# Antibody mutations around a helical leucine of a YCII-related protein

A leucine on a helix of the target, a bacterial YCII-related domain-containing protein, sits where the heavy and light chains of an antibody Fv meet. All structures and binding effects described here are computed, and none is measured.

Target sequence: MFVITLSYLVGVEEIDEAMPAHREWLDAQYSDGVFLASGAQVPRKGGVILAAGLPRLELEARLSLDPFKQKNLASYEVVEFVPRAVKPGLEALQA

Starting Fv: VH: QVQLVQSGAEVKKPGASVKVSCKAFGYTFTNFFIHWVRQAPGQGLEWVGWIFDNEDNTNYAQKFQGRVTMTRDTSISTAYMELSRLRSDDTAVYYCARADIKRPGIEIWGQGTMVTVSS VL: DIQMTQSPSSVSASVGDRVTIACRASESVRKYLNWYQQRPGKAPQLLIYAASKLESGVPSRFSGSGSGTDFTLTINSLQPEDFATYYCQQAKSLPVTFGGGTKLEIK

The two are predicted to dock like this:
Amino acid sequence: MFVITLSYLVGVEEIDEAMPAHREWLDAQYSDGVFLASGAQVPRKGGVILAAGLPRLELEARLSLDPFKQKNLASYEVVEFVPRAVKPGLEALQA
Amino acid sequence: QVQLVQSGAEVKKPGASVKVSCKAFGYTFTNFFIHWVRQAPGQGLEWVGWIFDNEDNTNYAQKFQGRVTMTRDTSISTAYMELSRLRSDDTAVYYCARADIKRPGIEIWGQGTMVTVSS
Amino acid sequence: DIQMTQSPSSVSASVGDRVTIACRASESVRKYLNWYQQRPGKAPQLLIYAASKLESGVPSRFSGSGSGTDFTLTINSLQPEDFATYYCQQAKSLPVTFGGGTKLEIK
């Protein structure tokens, strides 16, 4: 399972211009079943993505297609962990 | 029938560069990695790197970093690997190979291109 | 880098034999391991992906098992065309790495 933290490298105005393409990219990852959740950080200095059911090699390829990465609008930190315990009903986190 | 067809064998001197082409037939490169894997005579398989989508989306094995460039031309469905500052231990068969982003396996391989580096 | 170790480096067997080839990763690759067959003078061909799934067109006498660090390719009832070199490859993380190969020779 992966936690991906995005840190914006530019102002939110430039982020917002690229947001429609970024959301289209996110929708494709959700449709493929590899993203579980995503959203803006609070305060809005970046974003967070939760992913499961794929190897790190595939995750890195998918992230390379993010318009934020292609336009160098954000930096990415990827943390992989083994979910030892999950709440009943959240077994998708263990994919 | 899906296939990858590579350019012909090359003989080079040390210090030269080589550019190997890999043309896809039967479909486009969309959503596929193009891997480059080499094999020295009598030796095992060694991953050189990959290109996915475009030239800004490449990854190279550390030993080739700074000497290899992978590119593609989508208008003719062709990928390229250029290796510079050749030395005798670069003598190998160079394979291009394709993998679907949704699968871990490298499913389709070109026929290989022999690159010989000798003085 | 994830190191992939194959054993044995070579094995001699007869047509009809059962052969087992081992592959060990230096750290867990979960199920993200592939197996390839390379016949003399030919390009490698994918046999098994995701540790145990047969690629389309691969005979059922080939099977893969394992997860984590220890993996096995098994060939039941060897055929003449199975005498080749076999490679494992991890697909978990970059850089992509292959095992050193196992040459299967006729006895």

Numbering is sequential along each chain, with no antibody scheme applied. The leucine, target Leu57, initially contacts heavy Trp50 and light Leu94. The heavy chain follows the helix to target Leu65, while the light chain covers the preceding loop. Each mutant is compared with the parent, the best design up to that point.

## Heavy I101N with light A91Y and L94Y

Heavy Ile101 in CDR-H3 rests against target Arg62. In CDR-L3, light Ala91 grazes target Pro55 and Leu57, and light Leu94 contacts that leucine. The mutant scores below the parent. Its placement is uncertain, so lost nonpolar contact and crowding by the tyrosines are only possibilities.

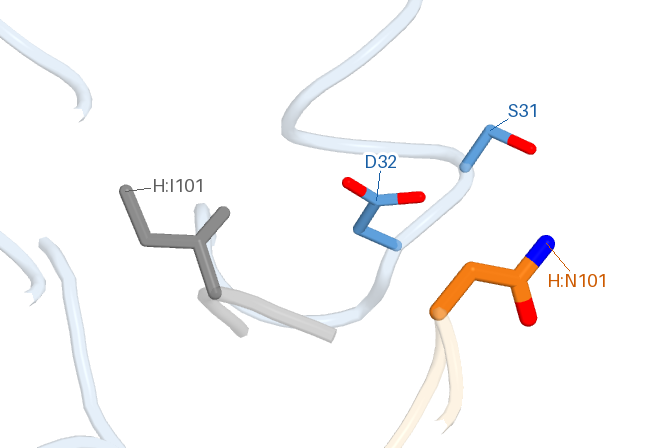
Heavy I101N is shown near target Ser31 and Asp32, with the old side chain gray, the new one orange and target residues blue. Dashes in these pictures mark polar contacts in a single prediction; the description keeps to bonds found in a majority of the models.

## Light S93R

Light Ser93 in CDR-L3 only brushes target Leu57. Predicted affinity is lower with arginine, and no reliable pose emerges. A long cation may be poorly suited to the neighborhood of target Arg56.

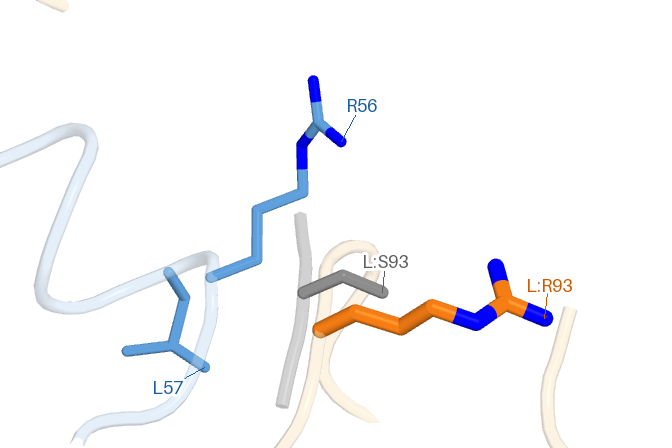
Light S93R is shown with target Arg56 and Leu57.

## Heavy N57Q with light Y32L and K92Y

Heavy Asn57 hydrogen-bonds to target Ser64, and light Tyr32 covers target Leu54 and Pro55. Light Lys92 forms a salt bridge with target Glu80 and backbone hydrogen bonds with target Arg56 and Leu57. The predicted effect is negative, and the geometry is unresolved. Tyrosine cannot preserve the salt bridge, which may contribute.

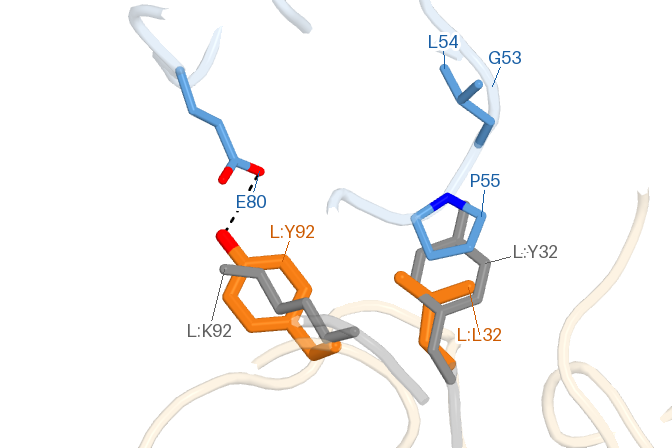
Light Y32L and K92Y appear with target Gly53, Leu54, Pro55 and Glu80.

## Heavy E55P, I101F and P104L

Heavy Ile101 contacts target Arg62, whereas heavy Glu55 in CDR-H2 and Pro104 in CDR-H3 have no lasting target partner. The combination is predicted to improve binding and becomes the parent.

Heavy Phe101 spans target Ala61 and Arg62, and heavy Leu104 reaches target Pro55, Leu57 and Glu58. Heavy Pro55 stays unengaged. The added nonpolar coverage plausibly outweighs the costs: light Arg30 loses its hydrogen bond to the backbone of target Ala95, and heavy Lys102 now lies near the like-charged target Arg62. No single mutation can take the credit.

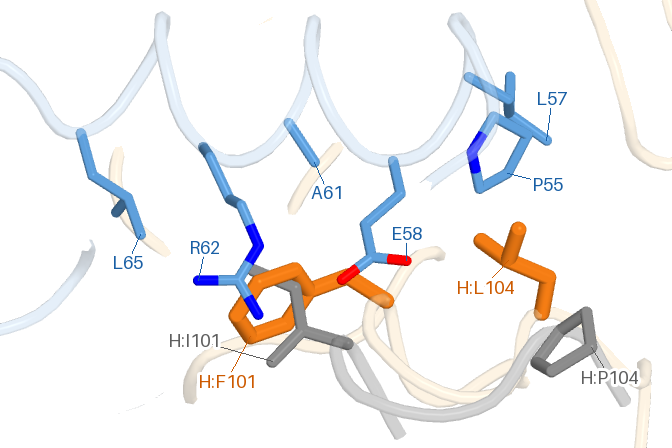
Heavy I101F and P104L appear with target Pro55, Leu57, Glu58, Ala61, Arg62 and Leu65.

## Heavy F33T and K102W with light Y32F

Heavy Phe33 sits against target Ala61, heavy Lys102 forms a salt bridge with target Asp32, and light Tyr32 lies over target Leu54 and Pro55. Predicted affinity is far lower. With no dependable pose, losing both the heavy Phe33 ring and the charge pair is a tentative explanation.

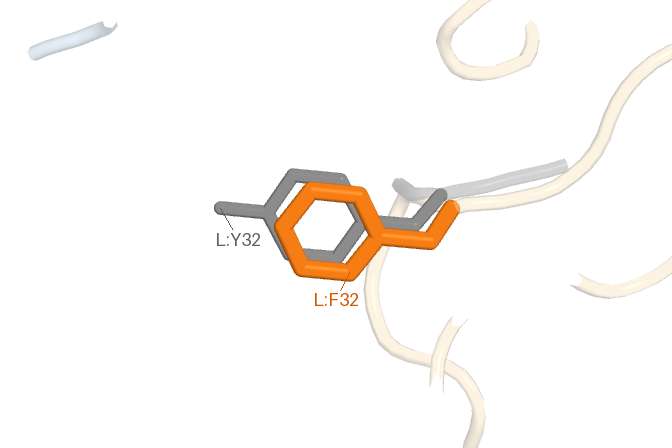
Light Y32F is shown with no target residue close enough to draw.

## Heavy F101S

The heavy Phe101 ring lies against target Ala61 and Arg62. With serine there, the mutant scores far below the parent and cannot be placed reliably. This isolated mutation suggests that the helix needs nonpolar coverage that a small polar side chain cannot give.

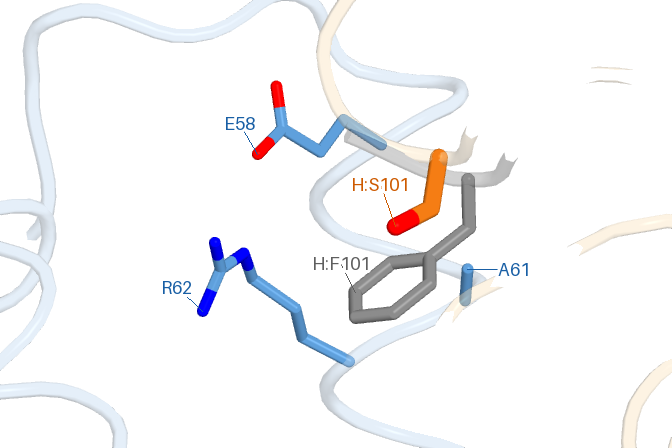
Heavy F101S is shown with target Glu58, Ala61 and Arg62.

## Light Y32E, A91I and L94W

Light Tyr32 covers target Leu54 and Pro55, light Ala91 skims target Pro55 and Leu57, and light Leu94 meets target Leu57. The predicted effect is strongly negative. No clear binding mode emerges, though a charge facing nonpolar loop residues and extra bulk in CDR-L3 could both be costly.

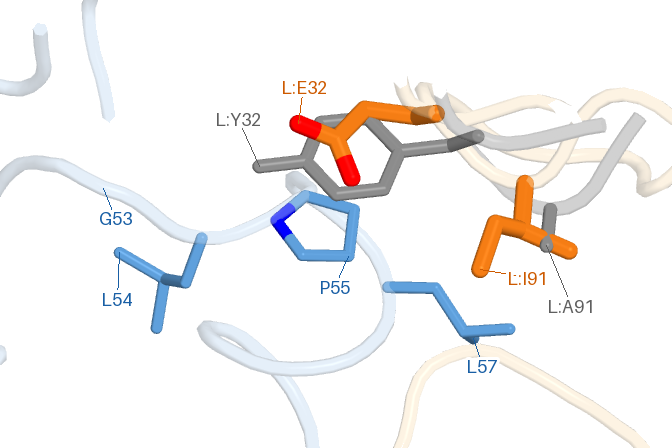
Light Y32E and A91I appear with target Gly53, Leu54, Pro55 and Leu57.

## Heavy P55V and N57I with light R30K and Y32H

Heavy Pro55 has no stable target contact, and heavy Asn57 rests on target Ser64. Light Arg30 grazes target Leu54 and Ala95, while light Tyr32 covers target Leu54 and Pro55. These mutations are predicted to impair binding.

Heavy Val55 now reaches target Gln70, and heavy Ile57 contacts target Ser64 and Lys69. Light Lys30 is disengaged, however, and light His32 keeps only target Pro55. Coverage of target Leu54 may be worth more than the new contacts at the far edge of the site.

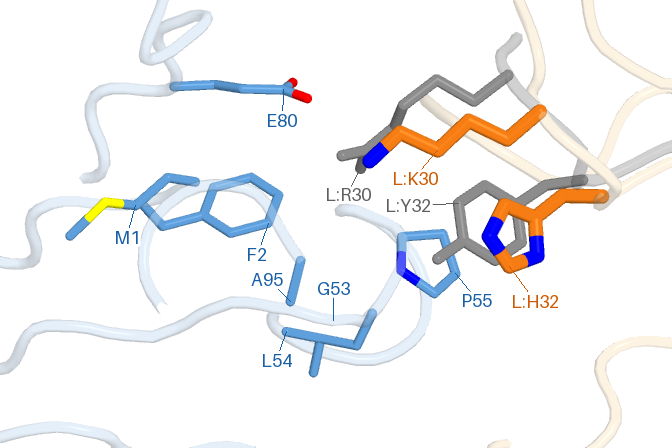
Light Y32H and R30K appear with target residues including Leu54, Pro55, Glu80 and Ala95.

## Heavy N31D and K102R with light Y32M and S93R

Heavy Asn31 brushes target Leu65, and heavy Lys102 pairs with target Asp32. Light Tyr32 contacts target Leu54 and Pro55, and light Ser93 skims target Leu57. The mutant scores far below the parent, with no trustworthy pose. Light S93R was unfavorable alone and may contribute again.

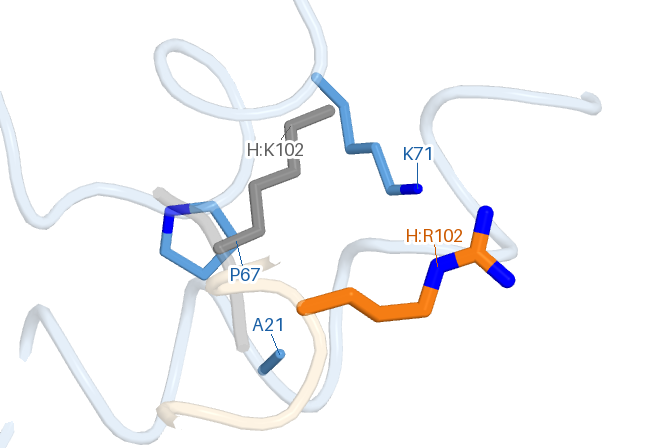
Heavy K102R is shown with target Ala21, Pro67 and Lys71.

## Heavy N31I and F101W with light Y32V and L94K

Heavy Asn31 grazes target Leu65, and heavy Phe101 covers target Ala61 and Arg62. Light Tyr32 meets target Leu54 and Pro55, and light Leu94 meets target Leu57. Predicted affinity is much lower, and the complex is poorly defined. Tryptophan may be too large, valine too short or lysine too polar for these surfaces.

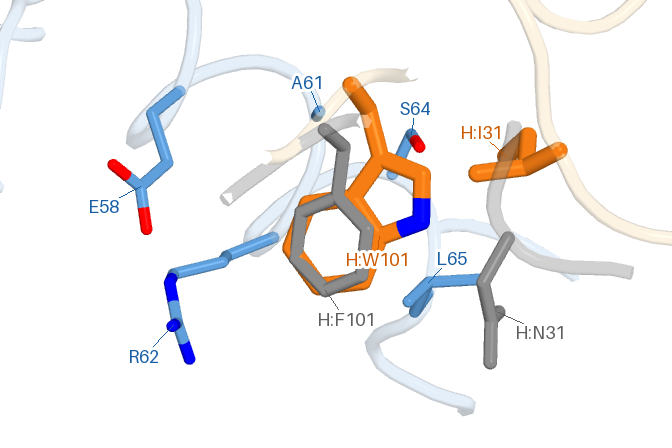
Heavy F101W and N31I appear with target Glu58, Ala61, Arg62, Ser64 and Leu65.

## Heavy T28S, R103K and I106M with light A91V

Heavy Thr28, Arg103 and Ile106 make no persistent target contact, while light Ala91 just reaches target Pro55 and Leu57. The mutant scores above the parent, and all its mutations are carried forward.

Light Val91 now presses against target Leu57, and the mutated heavy residues remain unengaged. Light Arg30 regains its hydrogen bond to target Ala95, while light Lys92 loses its backbone bond to target Leu57. Valine probably fills a small gap, although indirect effects of the heavy mutations cannot be excluded.

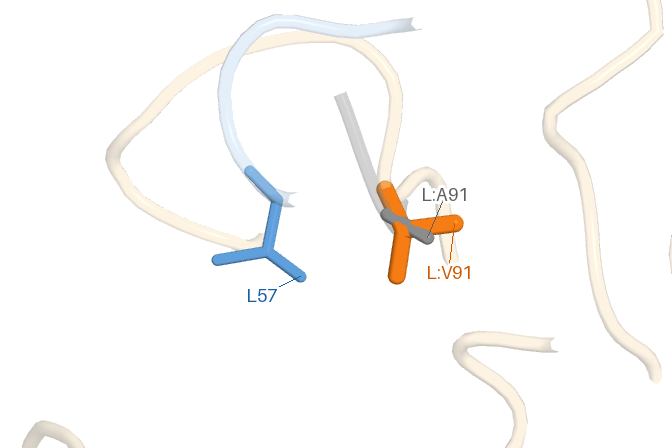
Light A91V is shown with target Leu57.

## Heavy K102A and G105R with light V29I and V91L

Heavy Lys102 pairs with target Asp32, and light Val91 contacts target Leu57. Heavy Gly105 and light Val29 lack steady target partners. The set is predicted to impair binding severely. Removing the salt bridge or overfilling the space beside the leucine could be responsible, but the pose is too uncertain to tell.

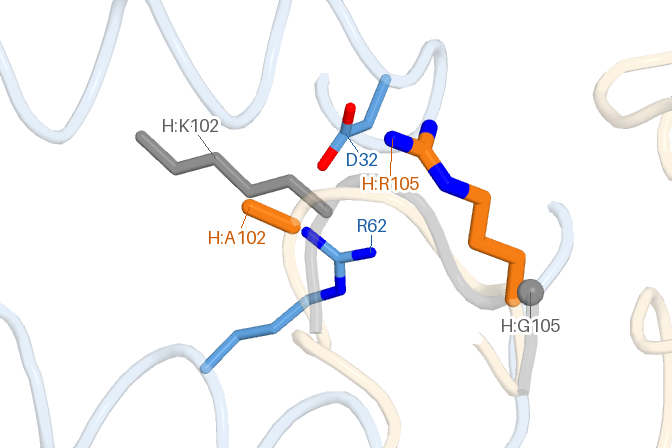
Heavy K102A and G105R appear with target Asp32 and Arg62.

## Heavy F101I, K102R and K103R with light V91A

Heavy Phe101 covers target Ala61 and Arg62, heavy Lys102 bridges to target Asp32, heavy Lys103 is unengaged, and light Val91 meets target Leu57. Predicted affinity is lower.

Heavy Ile101 keeps the same partners and heavy Arg103 stays free, but heavy Arg102 loses the salt bridge and only grazes target Glu58 and Arg62. Light Ala91 merely skims target Pro55 and Leu57. Heavy Trp50, Phe52 and Leu104 lose packing against target Glu60, Ser64 and Leu57, respectively. These losses seem to outweigh renewed contact between heavy Asp53 and target Leu65 and the restored backbone bond from light Lys92 to target Leu57.

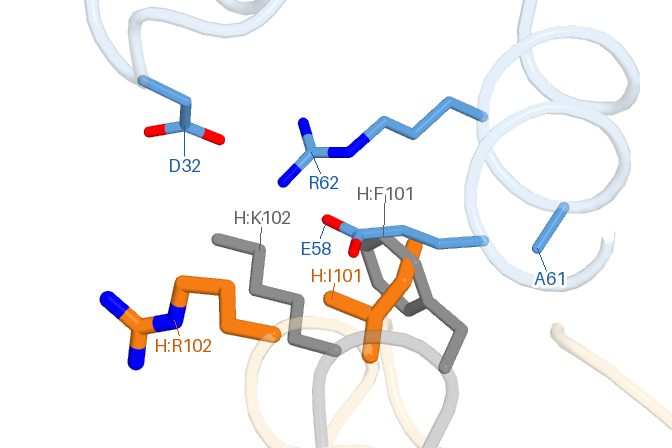
Heavy F101I and K102R appear with target Asp32, Glu58, Ala61 and Arg62.

## Heavy K102A, L104P and M106I with light V91L

Heavy Lys102 pairs with target Asp32, heavy Leu104 covers target Pro55, Leu57 and Glu58, and heavy Met106 has no regular target contact. Light Val91 rests on target Leu57. The predicted effect is strongly negative, and no convincing pose results. CDR-H3 plausibly suffers from giving up its salt bridge and a nonpolar contact together.

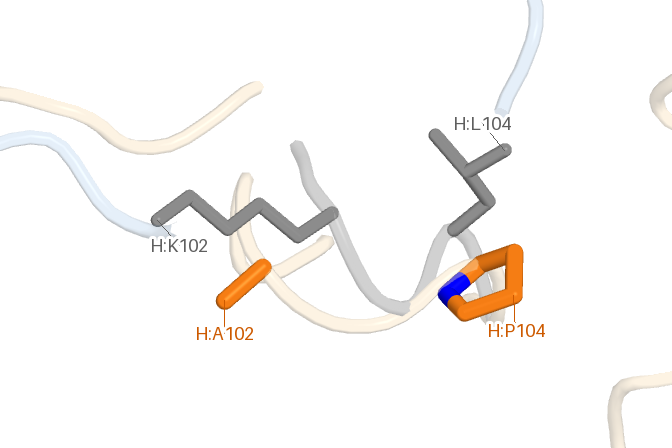
Heavy L104P and K102A are shown with no target residue within drawing range.

## Heavy F33Y, D53T and F101R with light K92F

Heavy Phe33 contacts target Leu57 and Ala61, heavy Asp53 brushes target Ser64, Leu65 and Gln70, and heavy Phe101 covers target Ala61 and Arg62. Light Lys92 bonds with target Glu80 and the backbone of target Arg56. The mutant scores far below the parent. Its geometry is unreliable, but repulsion from target Arg62 and loss of the light-chain salt bridge are reasonable suspects.

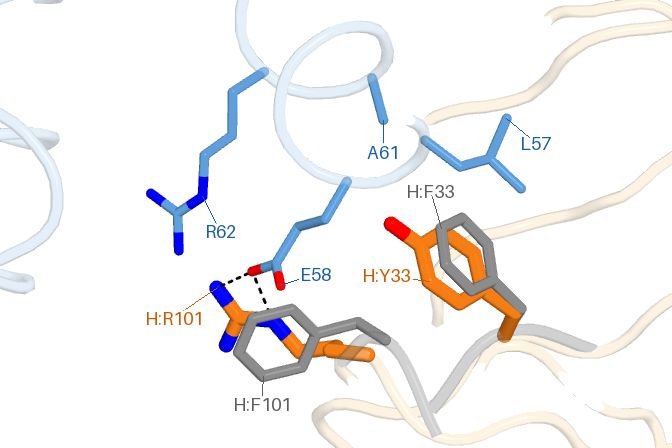
Heavy F101R and F33Y appear with target Leu57, Glu58, Ala61 and Arg62.

## Heavy N31S, F33N and F52I with light Y32L

Heavy Asn31 skims target Leu65, heavy Phe33 meets target Leu57 and Ala61, and heavy Phe52 lies along target Ala61, Ser64 and Leu65. Light Tyr32 covers target Leu54 and Pro55. Predicted affinity is far lower, with no settled placement. Replacing these rings together probably removes too much contact surface.

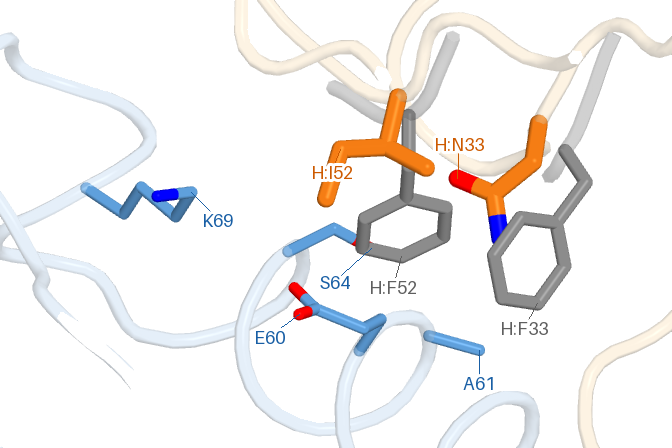
Heavy F52I and F33N appear with target Glu60, Ala61, Ser64 and Lys69.

## Light P95S

Light Pro95 in CDR-L3 has no sustained contact with the target. Serine is predicted to improve binding greatly, and the mutant becomes the parent.

Light Ser95 is also unengaged, but neighboring light Leu94 gains packing against target Arg56 and Glu60, while heavy Asn57 loses packing against target Ser64. The benefit appears indirect: removing the proline ring may free the loop backbone to settle against the helix.

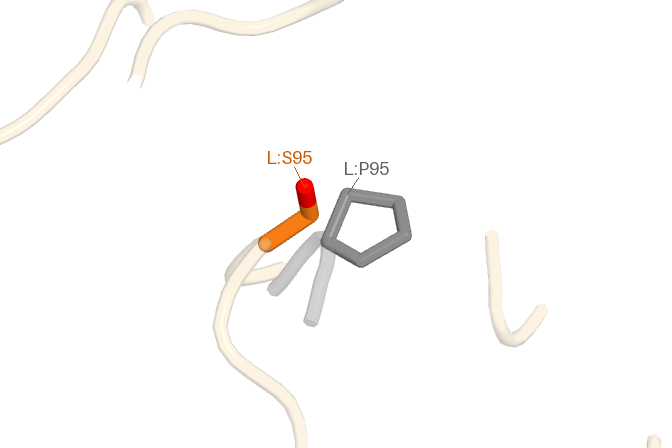
Light P95S is shown with no target residue near enough to draw.

## Heavy F33D

Heavy Phe33 in CDR-H1 lies against target Leu57 and Ala61. With aspartate there, the predicted effect is strongly negative. Heavy Asp33 makes no stable target contact, and light Lys92 loses its salt bridge to target Glu80, although light Leu94 gains packing against target Leu57. A short carboxylate is probably a poor cover for this nonpolar patch.

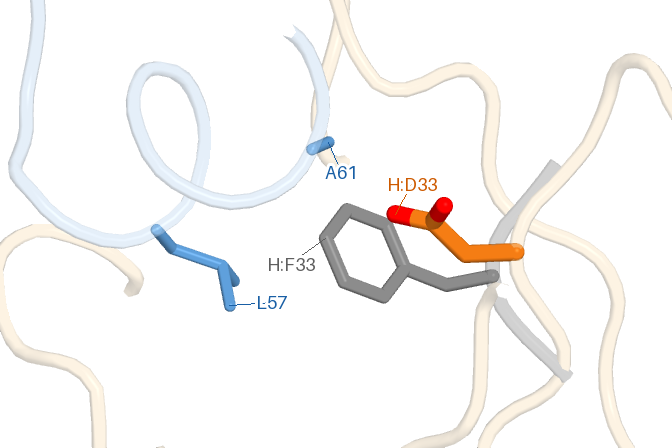
Heavy F33D is shown with target Leu57 and Ala61.

## The resulting design and what the target wants

The best design is the one produced by light P95S, and it scores far above the starting Fv. It also carries heavy T28S, E55P, I101F, R103K, P104L and I106M, and light A91V.

Final Fv: VH: QVQLVQSGAEVKKPGASVKVSCKAFGYSFTNFFIHWVRQAPGQGLEWVGWIFDNPDNTNYAQKFQGRVTMTRDTSISTAYMELSRLRSDDTAVYYCARADFKKLGMEIWGQGTMVTVSS VL: DIQMTQSPSSVSASVGDRVTIACRASESVRKYLNWYQQRPGKAPQLLIYAASKLESGVPSRFSGSGSGTDFTLTINSLQPEDFATYYCQQVKSLSVTFGGGTKLEIK

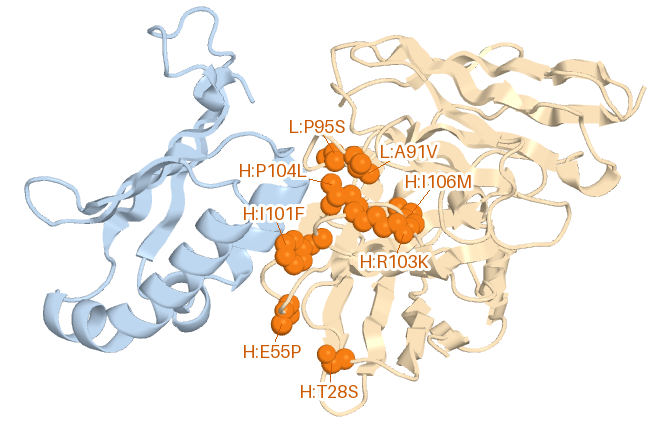
The whole final complex shows the target in pale blue, the binder in pale orange and side chains that differ from the start as orange spheres.

The predictions favor aromatic and aliphatic coverage of the target helix from Leu57 to Leu65. Heavy Phe33 and Phe101 have the clearest support, since a small polar or charged replacement at either is very costly on its own. Heavy Trp50, Phe52 and Leu104 and light Val91 and Leu94 complete the surface, with light Tyr32 over the adjacent loop. Serine is strongly favored over proline at light position 95, apparently for loop geometry.

Around this core, the favored design keeps salt bridges from heavy Lys102 to target Asp32 and from light Lys92 to target Glu80. It also has hydrogen bonds from heavy Asn57 to target Ser64 and from light Arg30 to the backbone of target Ala95.

The predictions argue against arginine at light position 93. On weaker evidence, drawn only from combined mutations, they also discourage replacing light Tyr32 or either bridging lysine, and placing anything larger than valine at light position 91.